Side-chain edits in a minibinder against a fungal protein

The target is a fungal-type protein kinase domain-containing protein from Helotiales.

Target sequence: MKDSATAQWNIHINSSDLIKLKTGFESADMNDRWDITPKEADENGIIYIHISRSWTQEDHFILALKLNEEDGAEITSITWDQTVGEYRRDEESAKKQVVAVCRMMLECEFEALPFYDLRVLWSSRR

Starting binder: QPPLKYFTKEIAVKVVRAGEENLKKFIDIVNNLIDSTVLSDEVKKELKEEVKEHYRLFGDMQDVLGLVFKALENQ

Folding the sequences together gives this model.
């Protein structure tokens, strides 16, 4: 990660989404664009989920998860790379983009969040 | 000109890493890949413009190379 920033997020995810994030996604061929890699919980019980480009293994997003004793988890913070080529990725874009990647690659619901149209976030800026 | 059947993940990573250090070199490599194809001159020109615009908007070299690969798989 070349130009990182971190922001608090504090959103709830259900047990289904938590299981999917903890399973992750290992790219199988060159057409898989992302790897999603769960790390073992740290000494405070925080689970870090790394969302990386599949070819270079460069981290673009890291989610910090705190398990909820009753159900699922909280995403307490997001760390992201602010540099995408000549473009700058801000906090709002990072949050929307990582949700879209997790929905696409893991079929996460993120039921508390609206639908994000990737054409607006990436290819449809023209 | 390198045949596309030799474009492996290891080579793709090297192209991306070189491009991160020198954007002109990345663009030259992408254009040479397009030129090595059996596509018509008109289609090659259109693809080069699409690649340039895609990179300008999104700045992601893996996605740009993926665009070229997908176009070649469809010929």
């Amino acid at each position: 990660m070349k130009d990182s920033a971190t922001a608090q997020w504090n959103i709830h995810i259900n047990s289904s989404d938590l299981i999917k994030l903890k399973t992750g996604f290992e790219s199988a061929d060159m057409n898989d664009r992302w790897d999603i890699t769960p790390k073992e919980a740290d000494e405070n019980g925080i689970i870090y989920i790394h969302i990386s480009r599949s070819w270079t293994q460069e981290d673009h997003f890291i989610l910090a998860l705190k398990l909820n004793e009753e159900d699922g988890a909280e995403i307490t913070s997001i760390t992201w790379d602010q540099t995408v080529g000549e473009y700058r990725r801000d906090e709002e874009s990072a949050k929307k983009q990582v949700v879209a990647v997790c929905r696409m690659m893991l079929e996460c619901e993120f039921e508390a969040l609206p639908f994000y149209d990737l054409r607006v976030l990436w290819s449809s800026r023209r | 000109q390198p045949p596309l059947k030799y474009f492996t993940k290891e080579i793709a990573v090297k192209v991306v890493r070189a491009g991160e250090e020198n954007l002109k070199k990345f663009i030259d490599i992408v254009n040479n890949l397009i030129d090595s194809t059996v596509l018509s001159d008109e289609v090659k020109k259109e693809l080069k413009e699409e690649v340039k615009e895609h990179y300008r908007l999104f700045g992601d070299m893996q996605d740009v190379l993926g665009l070229v690969f997908k176009a070649l798989e469809n010929q």

Every structure and every effect on binding described here is predicted by computation rather than measured.

What happens when binder glutamate 73, in helix 4, changes to glutamine?

Prediction: Predicted affinity increases greatly. The glutamate only grazes target Asn31, whereas the neutral amide, which can both donate and accept, hydrogen bonds to it. This variant becomes the reference, the best design so far, on which edits are made and judged.

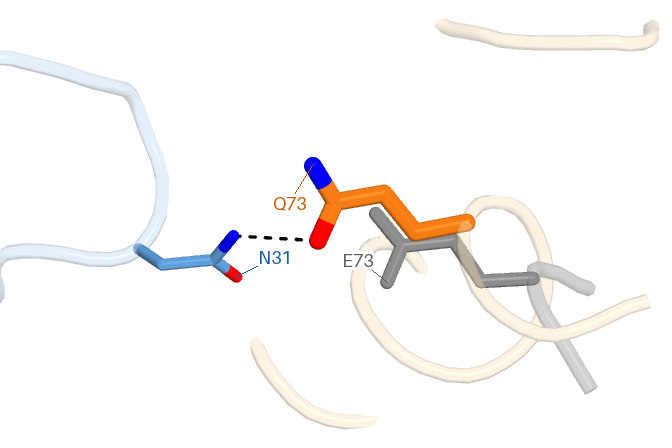
Glutamate 73 (old side chain, gray) to glutamine (new, orange), with target Asn31 (blue). Only one of the repeated predictions is pictured each time, with dashes for its possible hydrogen bonds; the text counts only contacts that most of the models share.

How does phenylalanine 7 to leucine, in a binder loop, fare?

Prediction: Predicted affinity decreases sharply. Phe7 rests against target Met30, and the variant has no reliable bound arrangement. Leucine may cover the methionine less well than the ring does.

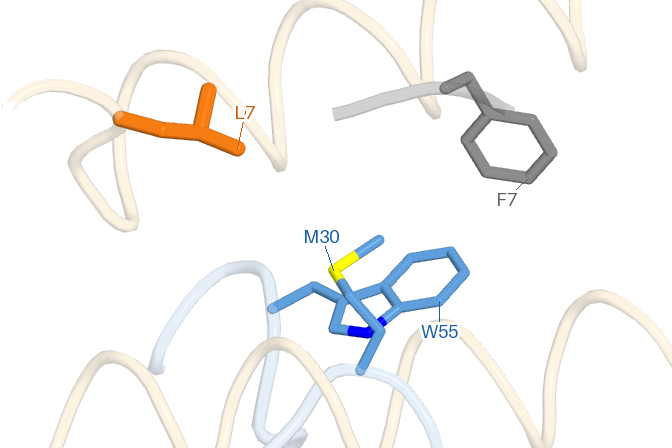
Phenylalanine 7 to leucine, overlaid on the reference pose, with target Met30 and Trp55.

What about arginine 56 to isoleucine in helix 3, with leucine 65 to phenylalanine in helix 4?

Prediction: There is a large decrease in predicted affinity. In the reference, Arg56 makes a backbone hydrogen bond to target Tyr87, and Leu65 lies against target Trp55. The variant's placement is uncertain, and either edit could be responsible.

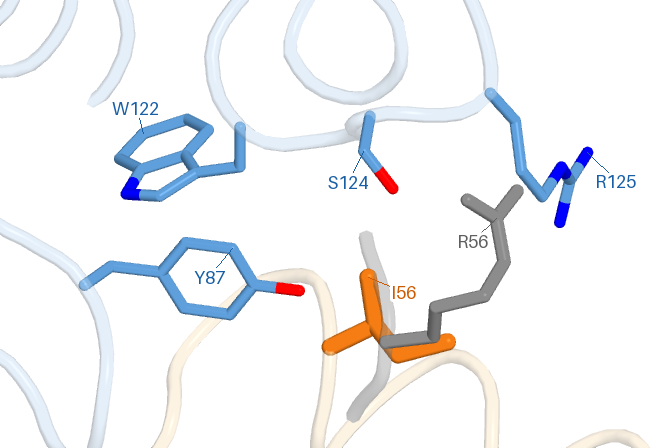
Arginine 56 to isoleucine, with target Tyr87 and Trp122.

What follows from lysine 25 to leucine, in helix 2?

Prediction: Predicted affinity decreases steeply, and no dependable complex emerges. Lys25 has no consistent partner on the target, so the contacts do not explain this.

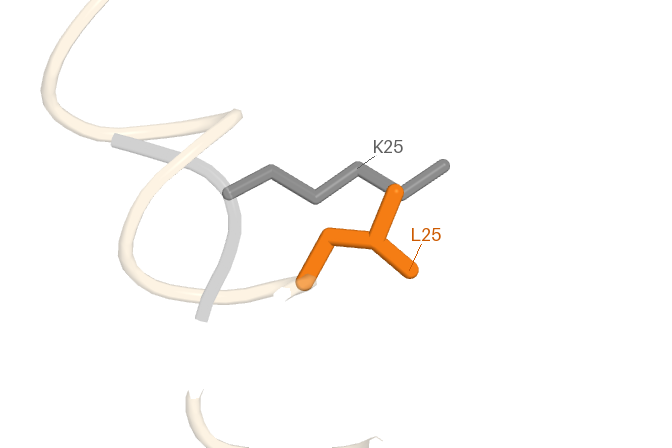
Lysine 25 to leucine, with no target residue near enough to draw.

What if alanine 12 to leucine, in helix 1, joins glutamine 62 to glutamate and glutamine 73 to lysine, in helix 4?

Prediction: Predicted affinity decreases greatly, leaving the binder's position unresolved. Gln62 hydrogen bonds to target Ser54 and the backbones of target Arg33 and Trp55, and glutamate lacks its side-chain donor. But the edits also disturb Ala12 against target Trp55 and Gln73 at target Asn31, so the cause is unclear.

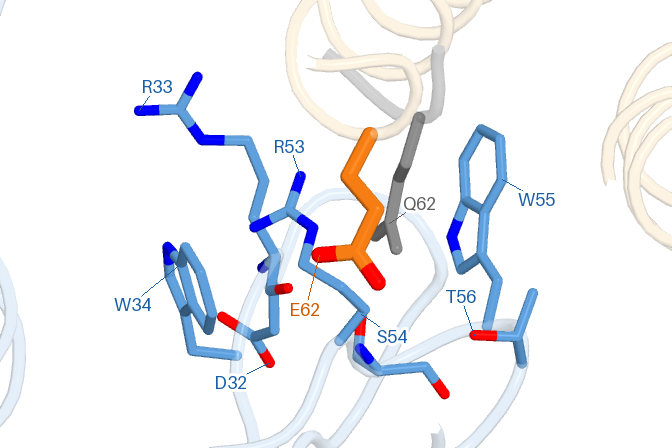
Glutamine 62 to glutamate, overlaid on the reference pose, with target Arg33, Ser54 and Trp55.

How do arginine 56 to tyrosine and glutamine 62 to isoleucine do together?

Prediction: The pair brings a large decrease in predicted affinity and no trustworthy pose. Isoleucine cannot make the side-chain hydrogen bonds of Gln62, though the tyrosine might also upset the backbone bond to target Tyr87.

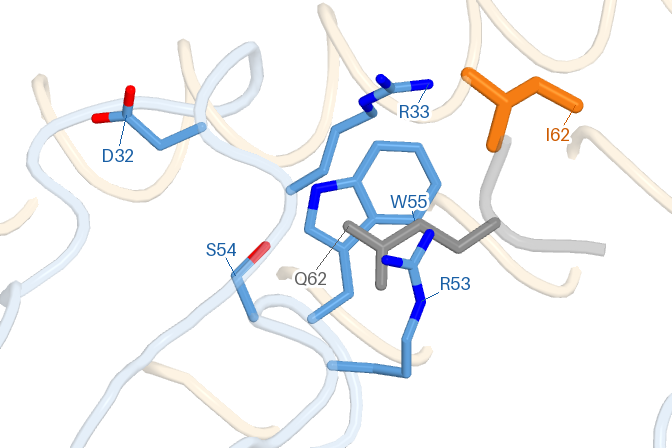
Glutamine 62 to isoleucine, overlaid on the reference pose, with target Arg33, Ser54 and Trp55.

Within helix 4, what comes of glutamine 62 to tryptophan, glycine 66 to leucine and lysine 70 to histidine?

Prediction: Predicted affinity decreases sharply, and the binder cannot be placed reliably. Gly66 only brushes target Trp55, as Lys70 does target Asn31. Gln62 has the most to lose, but this trial does not isolate it.

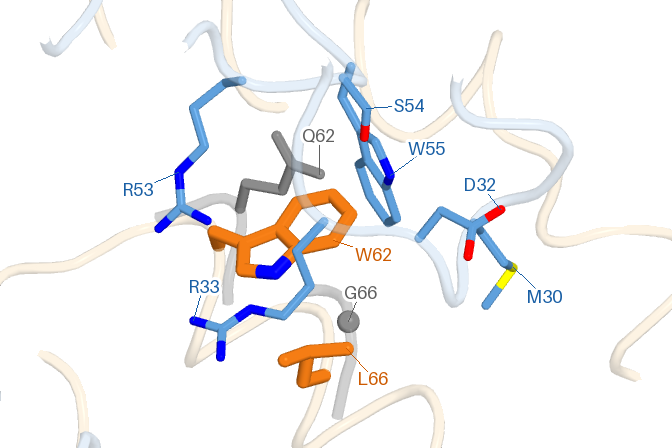
Glutamine 62 to tryptophan and glycine 66 to leucine, with target Arg33, Arg53 and Trp55.

What about alanine 12 to leucine and arginine 17 to glutamate in helix 1, plus phenylalanine 58 to valine in helix 3?

Prediction: A steep decrease in predicted affinity follows, with no settled pose. Arg17 leans on target Thr56 near the like charge of target Lys2, so glutamate could ease repulsion. Any such benefit may be outweighed by crowding at target Trp55, or by losing the Phe58 ring near target Val84 and Tyr87.

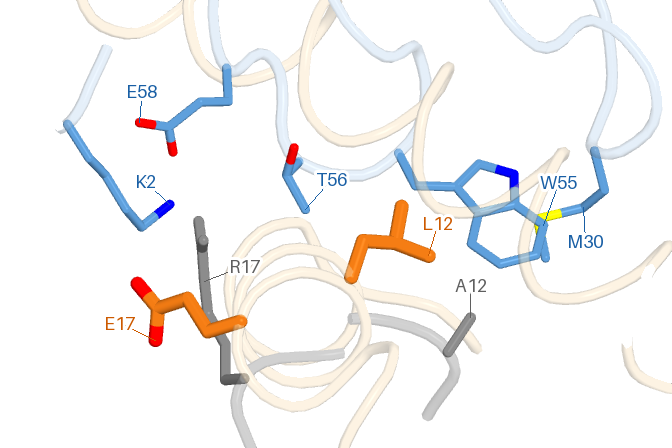
Arginine 17 to glutamate and alanine 12 to leucine, overlaid on the reference pose, with target Lys2, Trp55 and Thr56.

What results from leucine 57 to tyrosine in helix 3, aspartate 60 to tyrosine in the following loop, and lysine 70 to leucine?

Prediction: Predicted affinity decreases greatly. Tyr57 sits more firmly on target Trp122, while Tyr60 meets target Trp34, Arg53, His60 and Val84 and hydrogen bonds to target Arg89. However, the Asp60 salt bridge to target Arg53 disappears and the binder shifts. The added packing apparently cannot compensate.

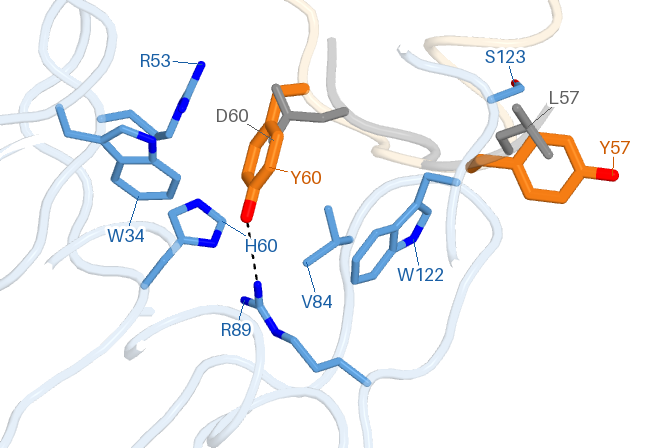
Aspartate 60 and leucine 57 to tyrosine, with target Trp34, Arg53, Arg89 and Trp122.

What does glutamine 62 to tryptophan do alone?

Prediction: By itself it decreases predicted affinity sharply and leaves the pose uncertain. Glutamine fits against target Arg53 and Trp55 while bonding to nearby polar groups. The bulky indole probably matches neither that space nor those partners.

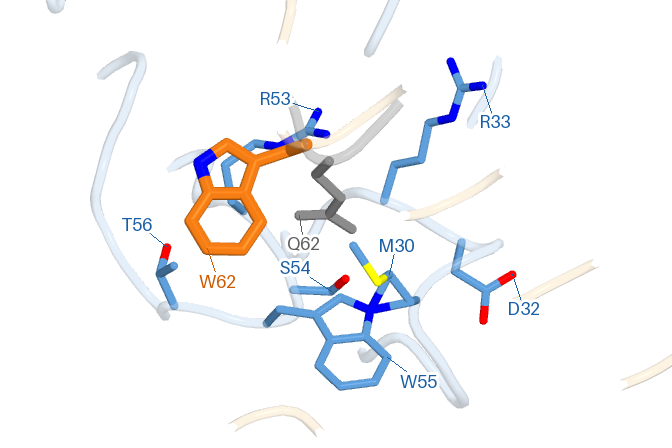
Glutamine 62 to tryptophan, with target Arg33, Arg53, Ser54 and Trp55.

How about alanine 12 to methionine with glycine 59 to leucine, in the loop after helix 3?

Prediction: The decrease in predicted affinity is large, and no convincing complex forms. Gly59 bonds backbone to backbone with target Gly85, perhaps in a conformation that leucine adopts poorly. Methionine may also crowd target Trp55.

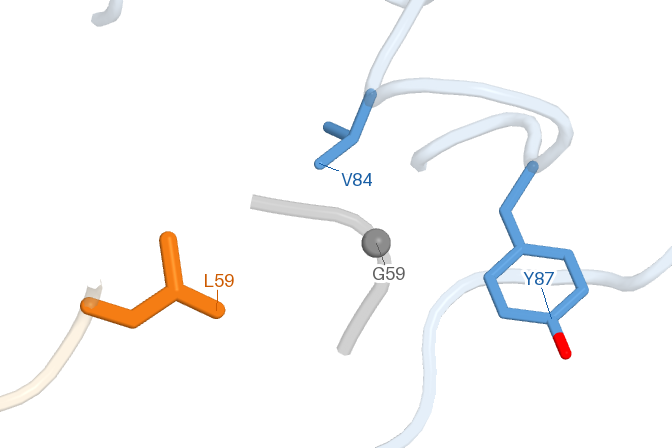
Glycine 59 to leucine, overlaid on the reference pose, with target Val84 and Tyr87.

What if phenylalanine 7 to leucine comes with leucine 23 to proline, in helix 2?

Prediction: Predicted affinity increases, and both edits enter the reference. Position 7 loosens against target Met30, as does position 23 against target Gly85 and Glu86, while binder Tyr55 settles onto that glutamate. Since Leu7 alone is unfavorable, the proline appears to make the difference, possibly by reshaping the local backbone.

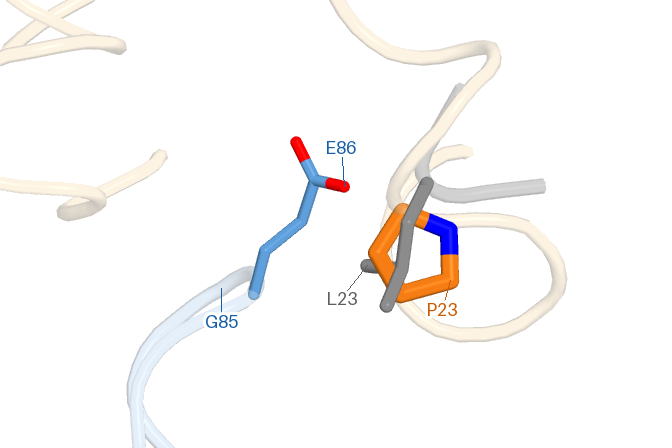
Leucine 23 to proline, with target Gly85 and Glu86.

Where do glutamine 62 to glutamate and leucine 65 to phenylalanine lead?

Prediction: Predicted affinity decreases steeply, with no reliable placement. Both original residues lie against target Trp55. Losing the amide donor and burying a charge there is a plausible cause, although the larger ring may contribute.

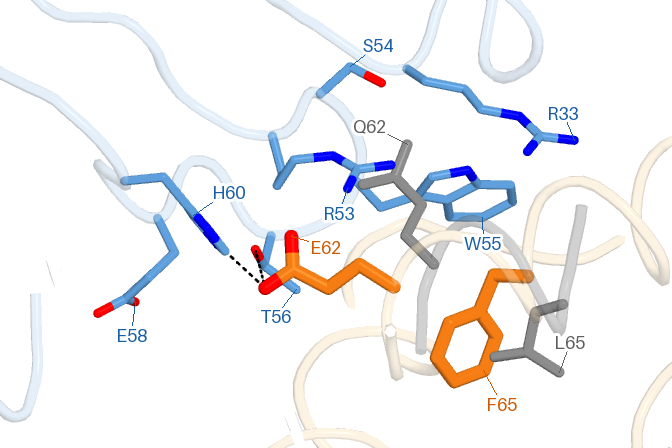
Glutamine 62 to glutamate and leucine 65 to phenylalanine, with target Arg33, Ser54 and Trp55.

And what of tyrosine 55 to leucine, in helix 3, with leucine 65 to phenylalanine?

Prediction: Here predicted affinity decreases. Phe65 keeps the contact with target Trp55, so the ring can be accommodated. Binder Leu55 gives up target Glu86 and only skims target Tyr87, and the Gly59 bond to target Gly85 is lost, suggesting a looser fit along that target loop.

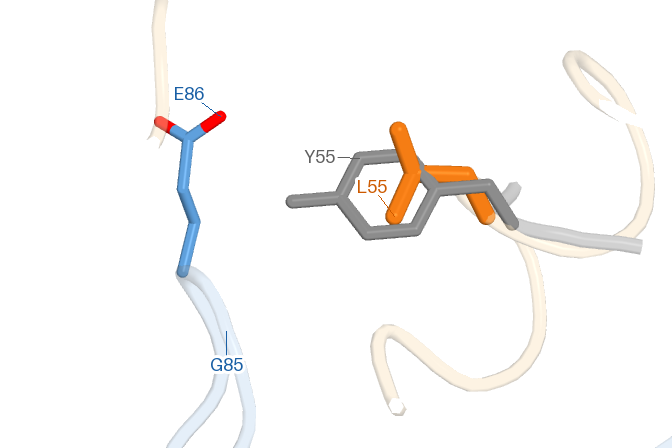
Tyrosine 55 to leucine, with target Gly85 and Glu86.

What happens with methionine 61 to tyrosine, glycine 66 to methionine and phenylalanine 69 to leucine, all in helix 4?

Prediction: Together they increase predicted affinity, and all join the reference. Tyr61 lies against target Gly85, which methionine hardly reached. Met66 spans target Asn31, Arg33 and Trp55, where glycine offered little, and Leu69 keeps target Met30 while adding Asn31. Fuller packing probably helps, but no single edit can take the credit.

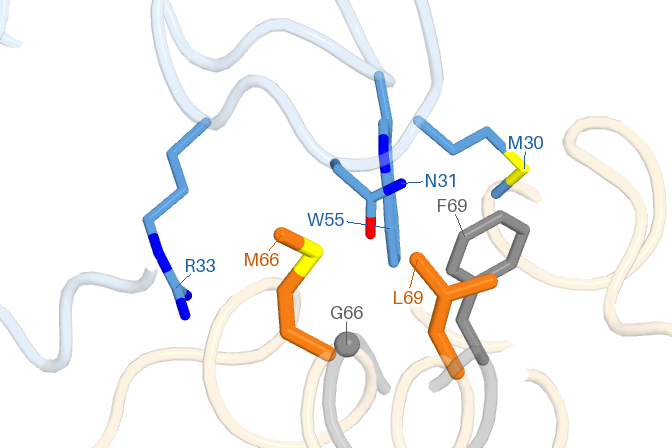
Glycine 66 to methionine and phenylalanine 69 to leucine, with target Met30, Asn31, Arg33 and Trp55.

How do tyrosine 55 to alanine and phenylalanine 58 to serine, in helix 3, fare?

Prediction: Predicted affinity decreases greatly. Binder Ala55 no longer reaches target Glu86, and Ser58 keeps target Trp122 but loses Arg119. The Lys24 salt bridge to target Glu86 and the Gly59 bond to target Gly85 also vanish, so one or both rings may brace this region.

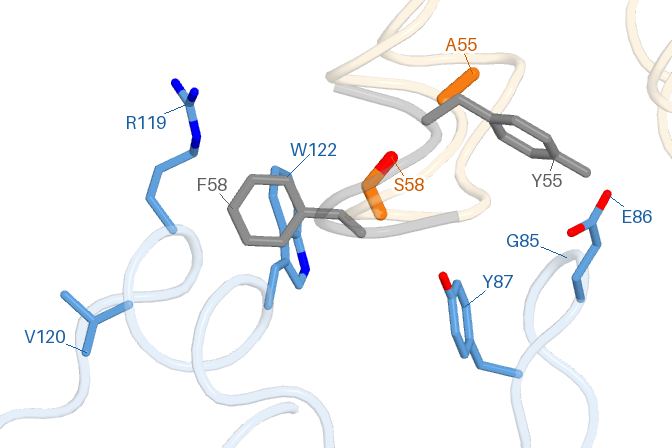
Phenylalanine 58 to serine and tyrosine 55 to alanine, with target Glu86, Arg119 and Trp122.

What is the effect of lysine 9 to methionine, in helix 1?

Prediction: It causes a large decrease in predicted affinity. Both side chains rest on target Met30 and Trp55, so local packing does not explain it. Elsewhere, Lys24 loses target Glu86 and Leu69 loses target Asn31, suggesting that the lysine may help position the binder.

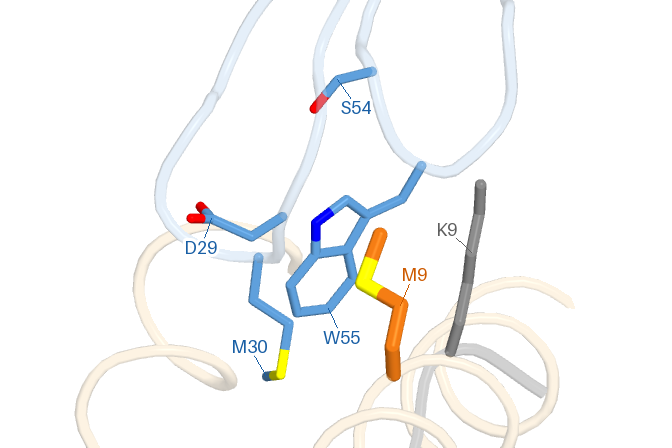
Lysine 9 to methionine, with target Asp29, Met30, Ser54 and Trp55.

The best design overall carries Leu7, Pro23, Tyr61, Met66, Leu69 and Gln73, and its predicted affinity is far above that of the start.

Final binder: QPPLKYLTKEIAVKVVRAGEENPKKFIDIVNNLIDSTVLSDEVKKELKEEVKEHYRLFGDYQDVLMLVLKALQNQ

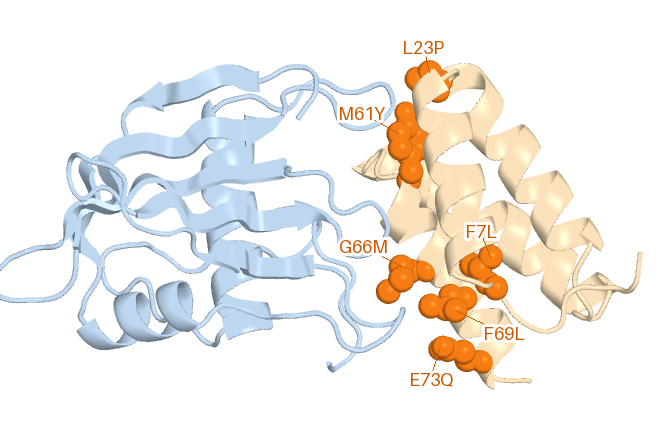
The final complex, with the target pale blue, the binder pale orange and side chains that differ from the start as orange spheres.

The predictions favor a binder that surrounds target Trp55 with Lys9, a small Ala12 and the nonpolar Val13, Leu65 and Met66. Beside them, position 62 is best kept as glutamine, whose amide suits target Ser54 and the nearby backbone. Acidic binder residues at 60 and 63 pair with target Arg53, the latter also with Arg33, while Leu69 and the polar Lys70 and Gln73 engage target Asn31.

Along target Gly85 and Glu86, the favored arrangement has binder glycine at 59, tyrosines at 55 and 61, a positive charge at 24, and proline at 23, tested only alongside Leu7. An aromatic ring at binder position 58 covers target Arg119 and Trp122.

The predictions argue against glutamate at binder position 73, methionine at 9, leucine at 25, tryptophan at 62, and Leu7 without Pro23. Less certainly, because those edits come in groups, they also disfavor other replacements of Gln62, enlarging Ala12 or Gly59, shrinking the helix 3 aromatics, and trading the Asp60 salt bridge for bulk.